Interviewer: The target is a DUF2017 domain-containing protein from Verrucomicrobiales, or possibly one domain of it.

Its sequence is: MIVLPTLNGGIKLVIEREQDWDNLKSISDDAAEDFSKRFSLLMDEDSMWDEIVEPELKDQFSSQVEFVEKQVELAFDNSVDDFEEELPEILITEEESKIWYGALNQARLSFEEKFRKEIEDLKETGEIENREVVRALFRNQFYFRFQSQIMDHTMD

The starting 66-residue minibinder is: MEEALIEQLKQIAKFLKDKIKNTDDDDDQKKVKKKAIKLVEKIEKLFDRINRGNAKKIYKEIFKEV

What is the site like?

Designer: It is mostly helical, mixing hydrophobic target residues such as Phe39, Val53 and Tyr101 with polar and charged ones such as Arg38, Gln106 and Glu112. All structures and outcomes here are model predictions, so experiments might show something different.

Interviewer: The starting binder has no reliable placement on the target, so its Glu7, in helix 1, has no known partners. What does E7I do?

Designer: It is predicted to be advantageous, and this mutant becomes the running best. The binder now takes a defined position, with Ile7 against target Tyr101 and Asn105. A hydrophobic side chain probably suits the tyrosine ring better than a carboxylate does.

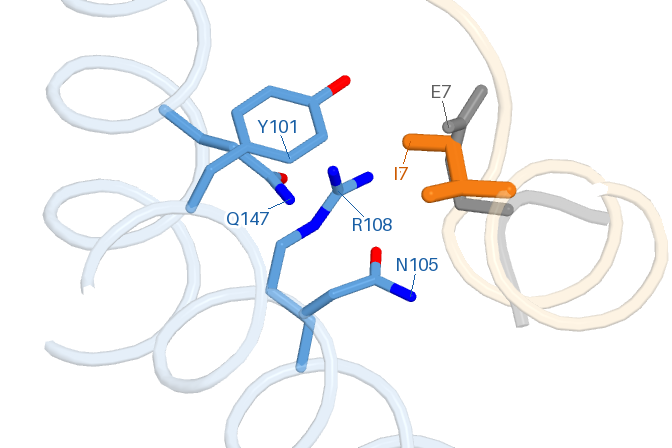
E7I is shown near target Tyr101 and Asn105, with the old side chain gray, the new one orange and target residues blue. Only one of the repeated predictions is pictured each time, with dashes for its possible hydrogen bonds; only those that persist from model to model count as bonds in the text.

Interviewer: What about L5M+Q8E+K19R? Binder Leu5 touches target Phe39. Binder Gln8 hydrogen-bonds to target Arg38 and Gln106 and lies against Phe39 and Leu109, while binder Lys19 meets target Ile52 and forms a salt bridge with Glu56.

Designer: Computed binding goes down, and the binder can no longer be placed reliably. Putting a charge into Gln8's partly hydrophobic surroundings may be costly, but the edits cannot be separated.

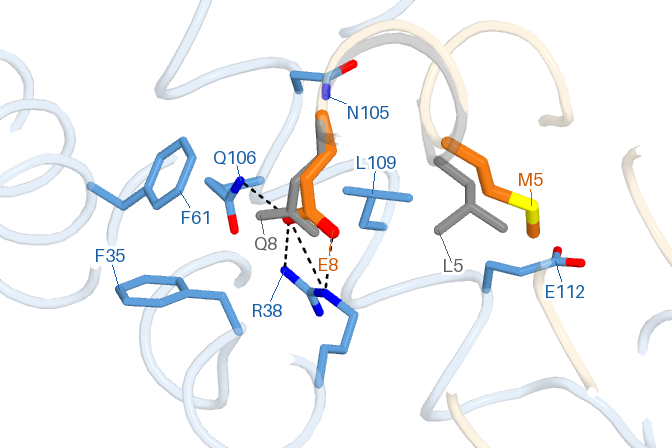
Q8E and L5M are shown with target Arg38, Gln106 and Leu109.

Interviewer: In binder helix 3, Glu61 rests on target Leu42. How does E61P fare?

Designer: It is predicted to be damaging, leaving no dependable bound arrangement. Proline cannot donate a backbone hydrogen bond, so it plausibly distorts this helix.

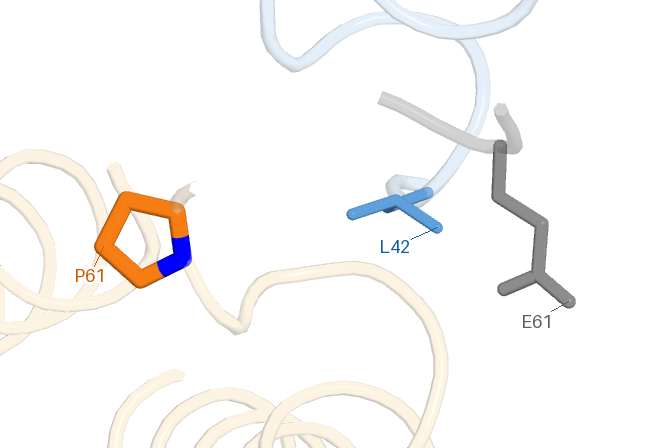
E61P, laid onto the earlier pose, is shown beside target Leu42.

Interviewer: Phe15, in binder helix 1, lies across target Val53, Glu56 and Leu57. What happens with F15Q?

Designer: Predicted affinity decreases sharply, and the binder's position becomes uncertain. The ring probably shields a hydrophobic patch from water, which a smaller, polar amide would do poorly.

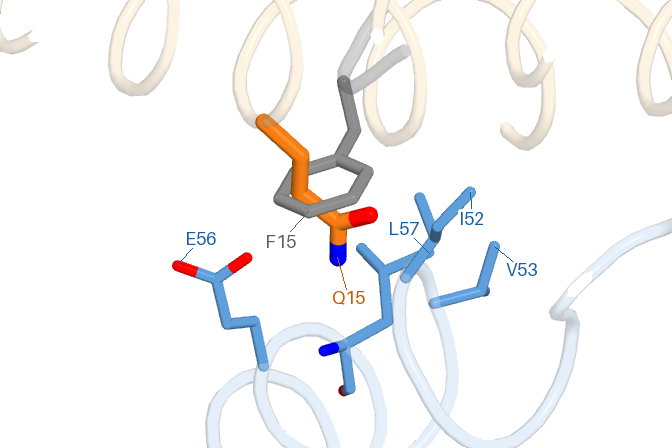
F15Q is overlaid on the earlier pose near target Val53, Glu56 and Leu57.

Interviewer: Q8N+F15K+A55Y changes that ring, the hydrogen-bonding Gln8, and Ala55 in binder helix 3, which has no consistent target partner. What is the result?

Designer: This mutant is far less likely to bind, by the model, and has no clear docking position. That fits a need for Phe15's hydrophobic bulk, though the shorter amide at position 8 or the added tyrosine could contribute.

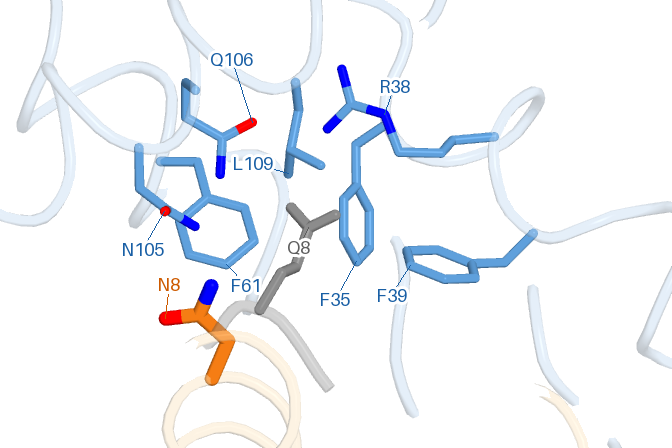
Q8N is overlaid on the earlier pose near target Arg38, Phe39 and Gln106.

Interviewer: And K42E+F63R? Lys42, in binder helix 2, touches target Met43, while Phe63, in helix 3, leans on target Arg38 and Glu113.

Designer: Computed binding goes down, with no trustworthy contacts to inspect. An arginine near target Arg38 might be repelled, but the charge reversal at binder position 42 could matter too.

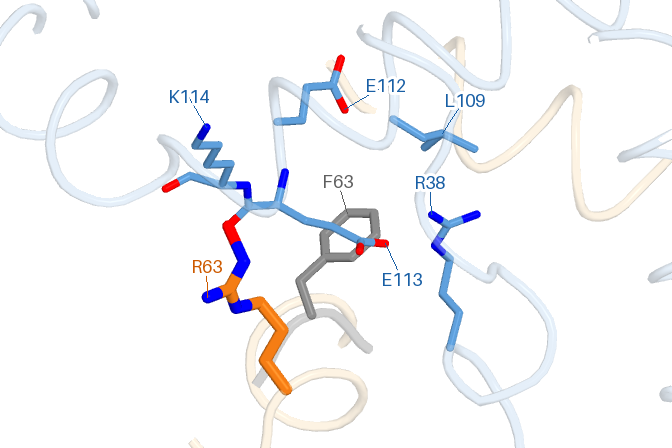
F63R is shown with target Arg38, Glu112 and Glu113.

Interviewer: Also in helix 3, binder Tyr59 sits against target Arg116. What does Y59D do?

Designer: The edit is predicted to be damaging, and the binder loses its defined placement. Aspartate could in principle pair with arginine, but it may be too short here, and it gives up the ring's broad packing surface.

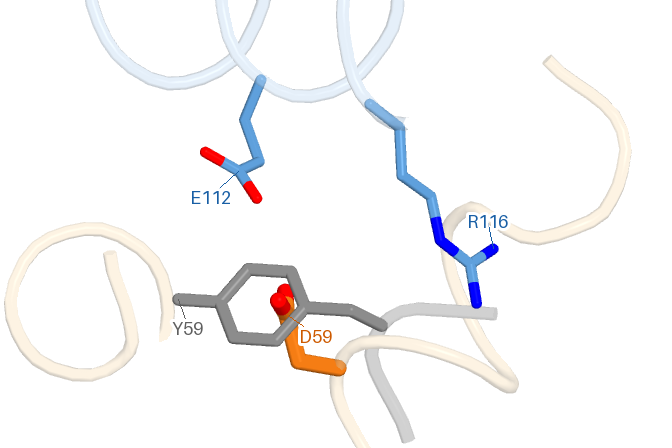
Y59D is shown beside target Glu112 and Arg116.

Interviewer: Back in helix 1, binder Leu9 contacts target Phe39. How about L9F?

Designer: Predicted affinity decreases, and no convincing complex forms. Both side chains are hydrophobic, so shape is the likelier problem: a rigid ring may not fit where leucine does.

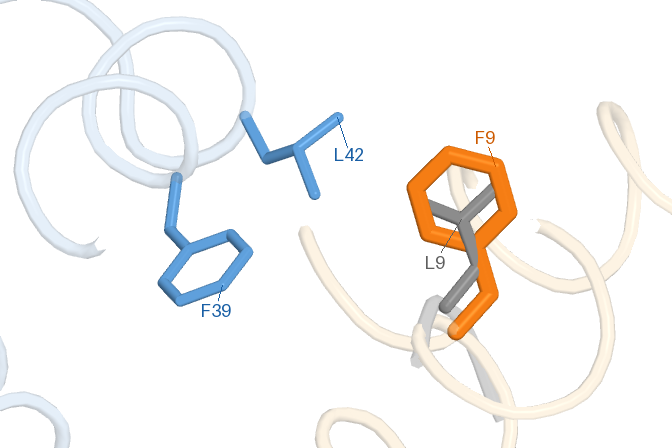
L9F is shown with target Phe39 and Leu42.

Interviewer: M1L+L9Y+F15I alters the binder's Leu9 and Phe15 again, along with Met1, which lies in the terminal loop against target Phe144, Gln147, Ser148 and Met151. What follows?

Designer: Computed binding goes down steeply, and the contacts cannot be resolved. Tyrosine may crowd position 9, and isoleucine may cover less surface than Phe15, but no single edit can take the blame.

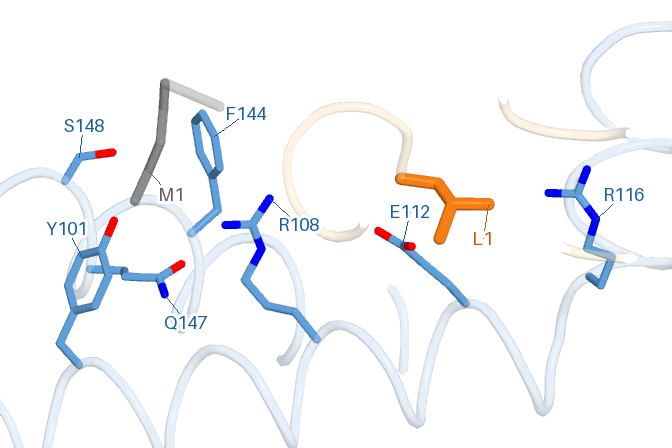
M1L, laid onto the earlier pose, is shown near target Phe144, Gln147 and Ser148.

Interviewer: What does I7R do to the binder's contact with target Tyr101 and Asn105?

Designer: The mutant is less likely to bind, by the model, and its placement is uncertain. Both glutamate and arginine trail isoleucine here, suggesting a preference for nonpolar packing over either charge.

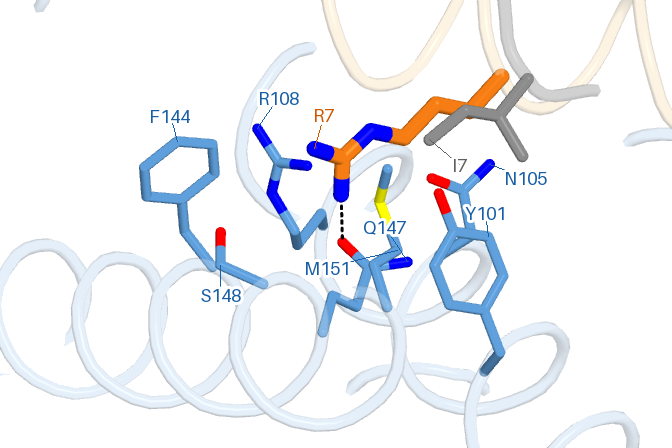
I7R is shown with target Tyr101, Asn105 and Arg108.

Interviewer: Q8S changes only the binder glutamine that bonds to target Arg38 and Gln106. How does it compare?

Designer: Predicted affinity decreases, with no settled binding geometry. Serine is also polar, but probably cannot reach those partners or fill the space beside target Phe39 and Leu109.

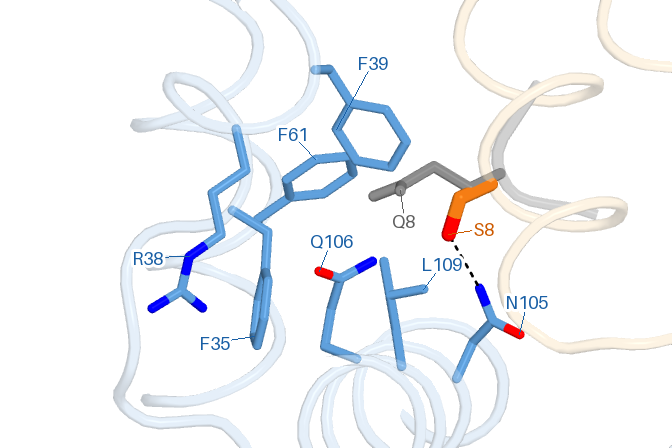
Q8S is shown among target Arg38, Phe39, Gln106 and Leu109.

Interviewer: Q8W+I62D replaces that same glutamine and Ile62, in binder helix 3, which touches target Arg38, Phe39 and Leu42. What happens?

Designer: The pair is predicted to be damaging, and the binder finds no reliable position. Tryptophan may be too bulky, or aspartate may sit poorly on a hydrophobic surface. The running best still carries only E7I.

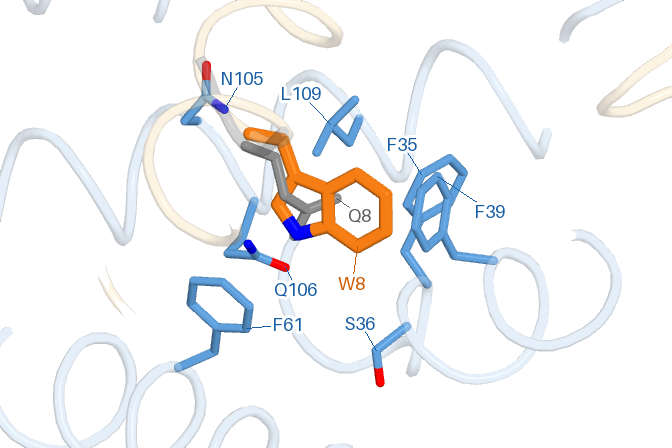
Q8W is shown with target Phe39, Phe61 and Gln106.

Interviewer: What about M1Q, where the binder's methionine meets the target patch around Phe144 and Met151?

Designer: It is predicted to be tolerated, with about the same binding, and is not carried forward. Gln1 keeps target Phe144 and Ser148 but loses Gln147 and Met151, and binder Tyr59 leaves target Arg116. Those lost contacts seem to matter little.

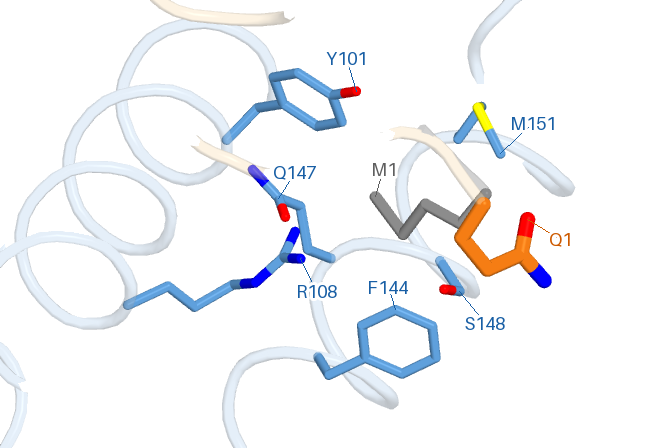
M1Q is shown near target Phe144, Gln147, Ser148 and Met151.

Interviewer: And L5I, at the binder's helix 1 leucine beside target Phe39?

Designer: Computed binding is essentially unchanged, so Leu5 stays. Ile5 touches target Leu109 as well as Phe39, while binder Leu39 reaches target Val53 and binder Phe63 reaches target Arg116. Either isomer seems to fit, and extra contacts need not mean a gain.

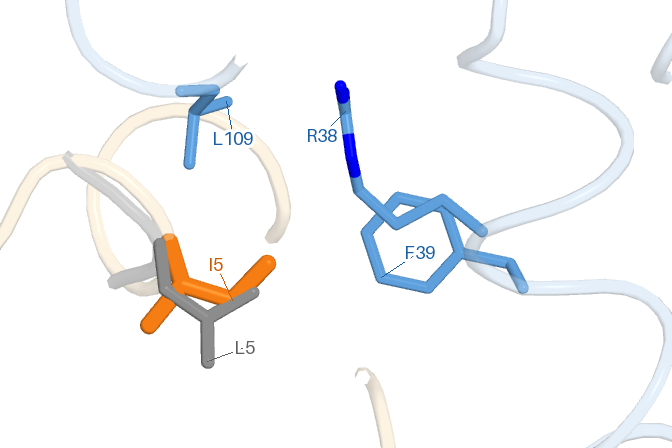
L5I is shown with target Arg38, Phe39 and Leu109.

Interviewer: Consider A4P+Q11E+E65M. Binder Ala4 makes a backbone hydrogen bond to target Asn105 and touches Arg108 and Leu109. Binder Gln11 only grazes target Phe61 and Asn105, and binder Glu65, in helix 3, has no regular partner.

Designer: The modelled interface improves, and all three edits join the running best. Pro4 keeps alanine's contacts and adds target Glu112, while Glu11 brushes target Gln60 and Met65 brushes target Arg38. Proline is easily accommodated at a helix's beginning and may steady this one, though its contribution is not isolated. There are apparent costs too: binder Glu3 nears the like-charged target Glu112, and binder Lys19 and Leu46 lose target Ile52 and Leu42, respectively.

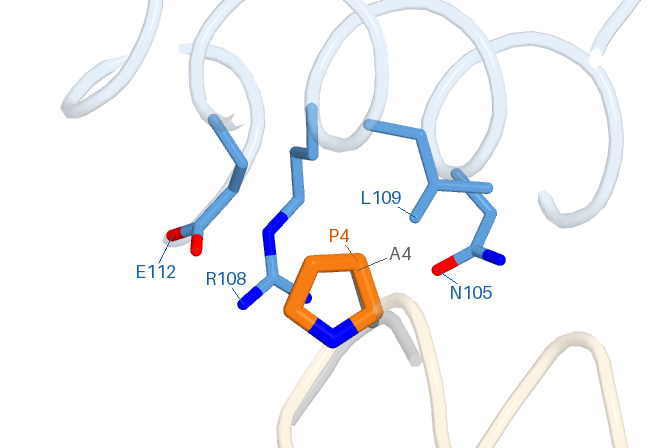
A4P is shown with target Asn105, Arg108, Leu109 and Glu112.

Interviewer: Leu39, in binder helix 2, nestles against target Met43, Ser47 and Trp49. What does L39M do?

Designer: Predicted affinity increases, and the edit is kept. Met39 holds those partners and extends to target Ile52 and Val53, probably because its longer, flexible chain follows the hydrophobic surface better. Nearby, binder Glu11 gains a hydrogen bond to target Gln60, and binder Phe15 trades target Leu57 for Val53. Binder Lys19 regains target Ile52 but loses its Glu56 salt bridge, and binder Lys35 stops packing against target Asp46.

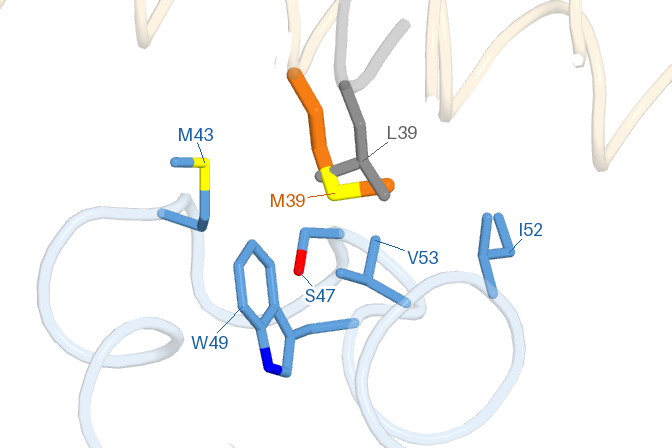
L39M is shown among target Met43, Ser47, Trp49, Ile52 and Val53.

Interviewer: How about I62L+F63L in helix 3? Binder Ile62 contacts target Arg38, Phe39 and Leu42, and binder Phe63 now contacts target Phe35, Arg38 and Glu113.

Designer: Computed binding goes up, making this the running best. Leu62 keeps only target Leu42, and Leu63 lies against target Glu112. Binder Leu9 and Met65 replace binder Leu46 and Ile58 against target Leu42, while binder Lys64 reaches target Arg116. The contacts alone do not explain the gain. Leucine favors helices and may help this one settle, but neither edit can be credited separately.

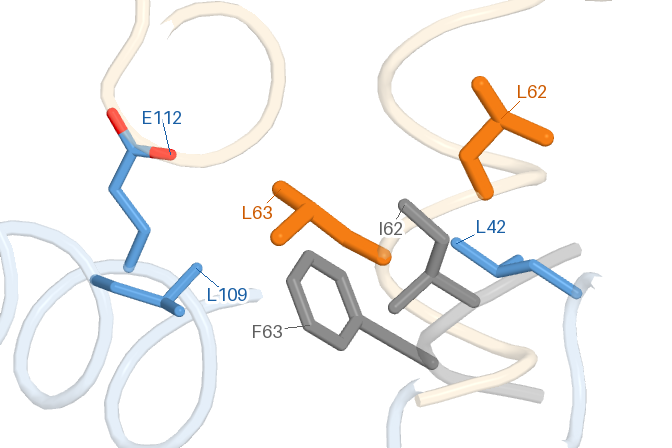
I62L+F63L is shown near target Leu42, Leu109 and Glu112, with the old binder laid onto the new pose.

Interviewer: What about I7K+K35Q+V66Y? Binder Ile7 rests on target Tyr101 and Asn105. Lys35, in binder helix 2, forms a salt bridge with target Asp46, hydrogen-bonds to its backbone and touches Ser47 and Met48. The binder's terminal Val66 meets target Phe35, Phe39 and Leu42, with a backbone hydrogen bond to Arg38.

Designer: The modelled interface deteriorates greatly, so these edits are dropped. Lys7 keeps isoleucine's partners but brings a charge. Gln35 retains target Ser47 and Met48 while losing its bonds to Asp46. Tyr66 touches target Phe35 and Arg38 and bonds to the latter's backbone, but leaves Phe39 and Leu42. Elsewhere, binder Met1 and Glu2 lose target Arg108, binder Leu9 shifts from target Leu42 to Phe39, and binder Gln8 and Lys19 recover target Leu109 and Glu56, respectively. Any of the three edits could contribute to the decline.

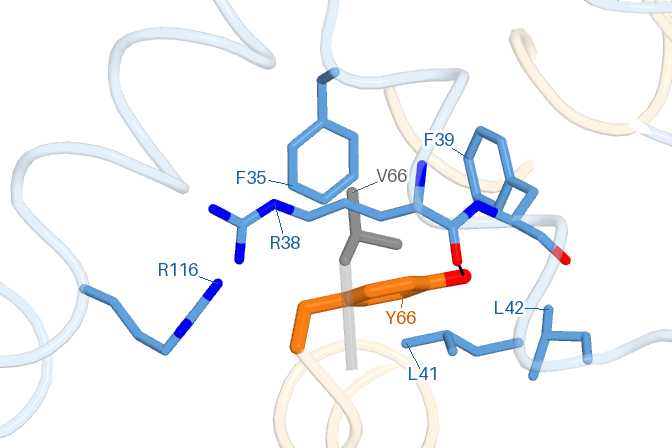
V66Y is shown with target Phe35, Arg38, Phe39 and Leu42.

Interviewer: Which design is best overall?

Designer: The one carrying A4P+E7I+Q11E+L39M+I62L+F63L+E65M. It has a confidently modelled interface, and its predicted binding is far better than the start's.

Its sequence is: MEEPLIIQLKEIAKFLKDKIKNTDDDDDQKKVKKKAIKMVEKIEKLFDRINRGNAKKIYKELLKMV

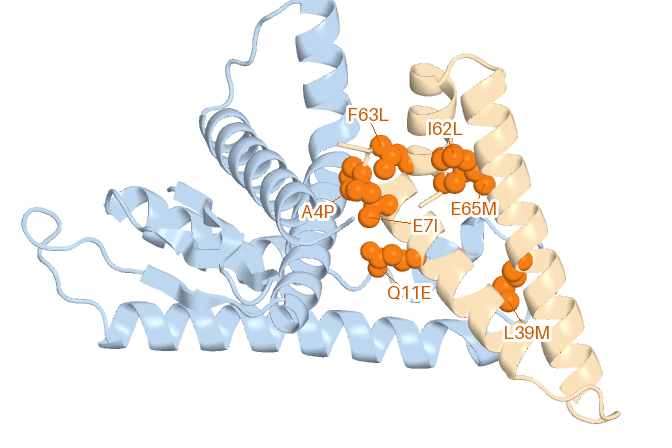
The whole final complex is shown with the target pale blue, the binder pale orange and side chains that differ from the start as orange spheres.

Interviewer: So what does this target want from a binder?

Designer: In binder helix 1, the predictions favor a nonpolar Ile7 against target Tyr101, a Gln8 long enough to hydrogen-bond to target Gln106, an aliphatic Leu9, and the Phe15 ring over target Val53. In helix 2, they favor a flexible Met39 spanning target Met43, Trp49, Ile52 and Val53. In helix 3, they favor keeping the aromatic Tyr59 and pairing Leu62 with Leu63.

Binder Pro4, Glu11 and Met65 are supported only as a group. The case for keeping Lys35 by target Asp46 and a compact Val66 by target Phe39 also rests on combined edits. Binder positions 1 and 5 allow some latitude.

The predictions argue against charge at binder position 7, a short side chain at 8, aromatic bulk at 9, a polar residue at 15, aspartate at 59 and proline at 61, within helix 3.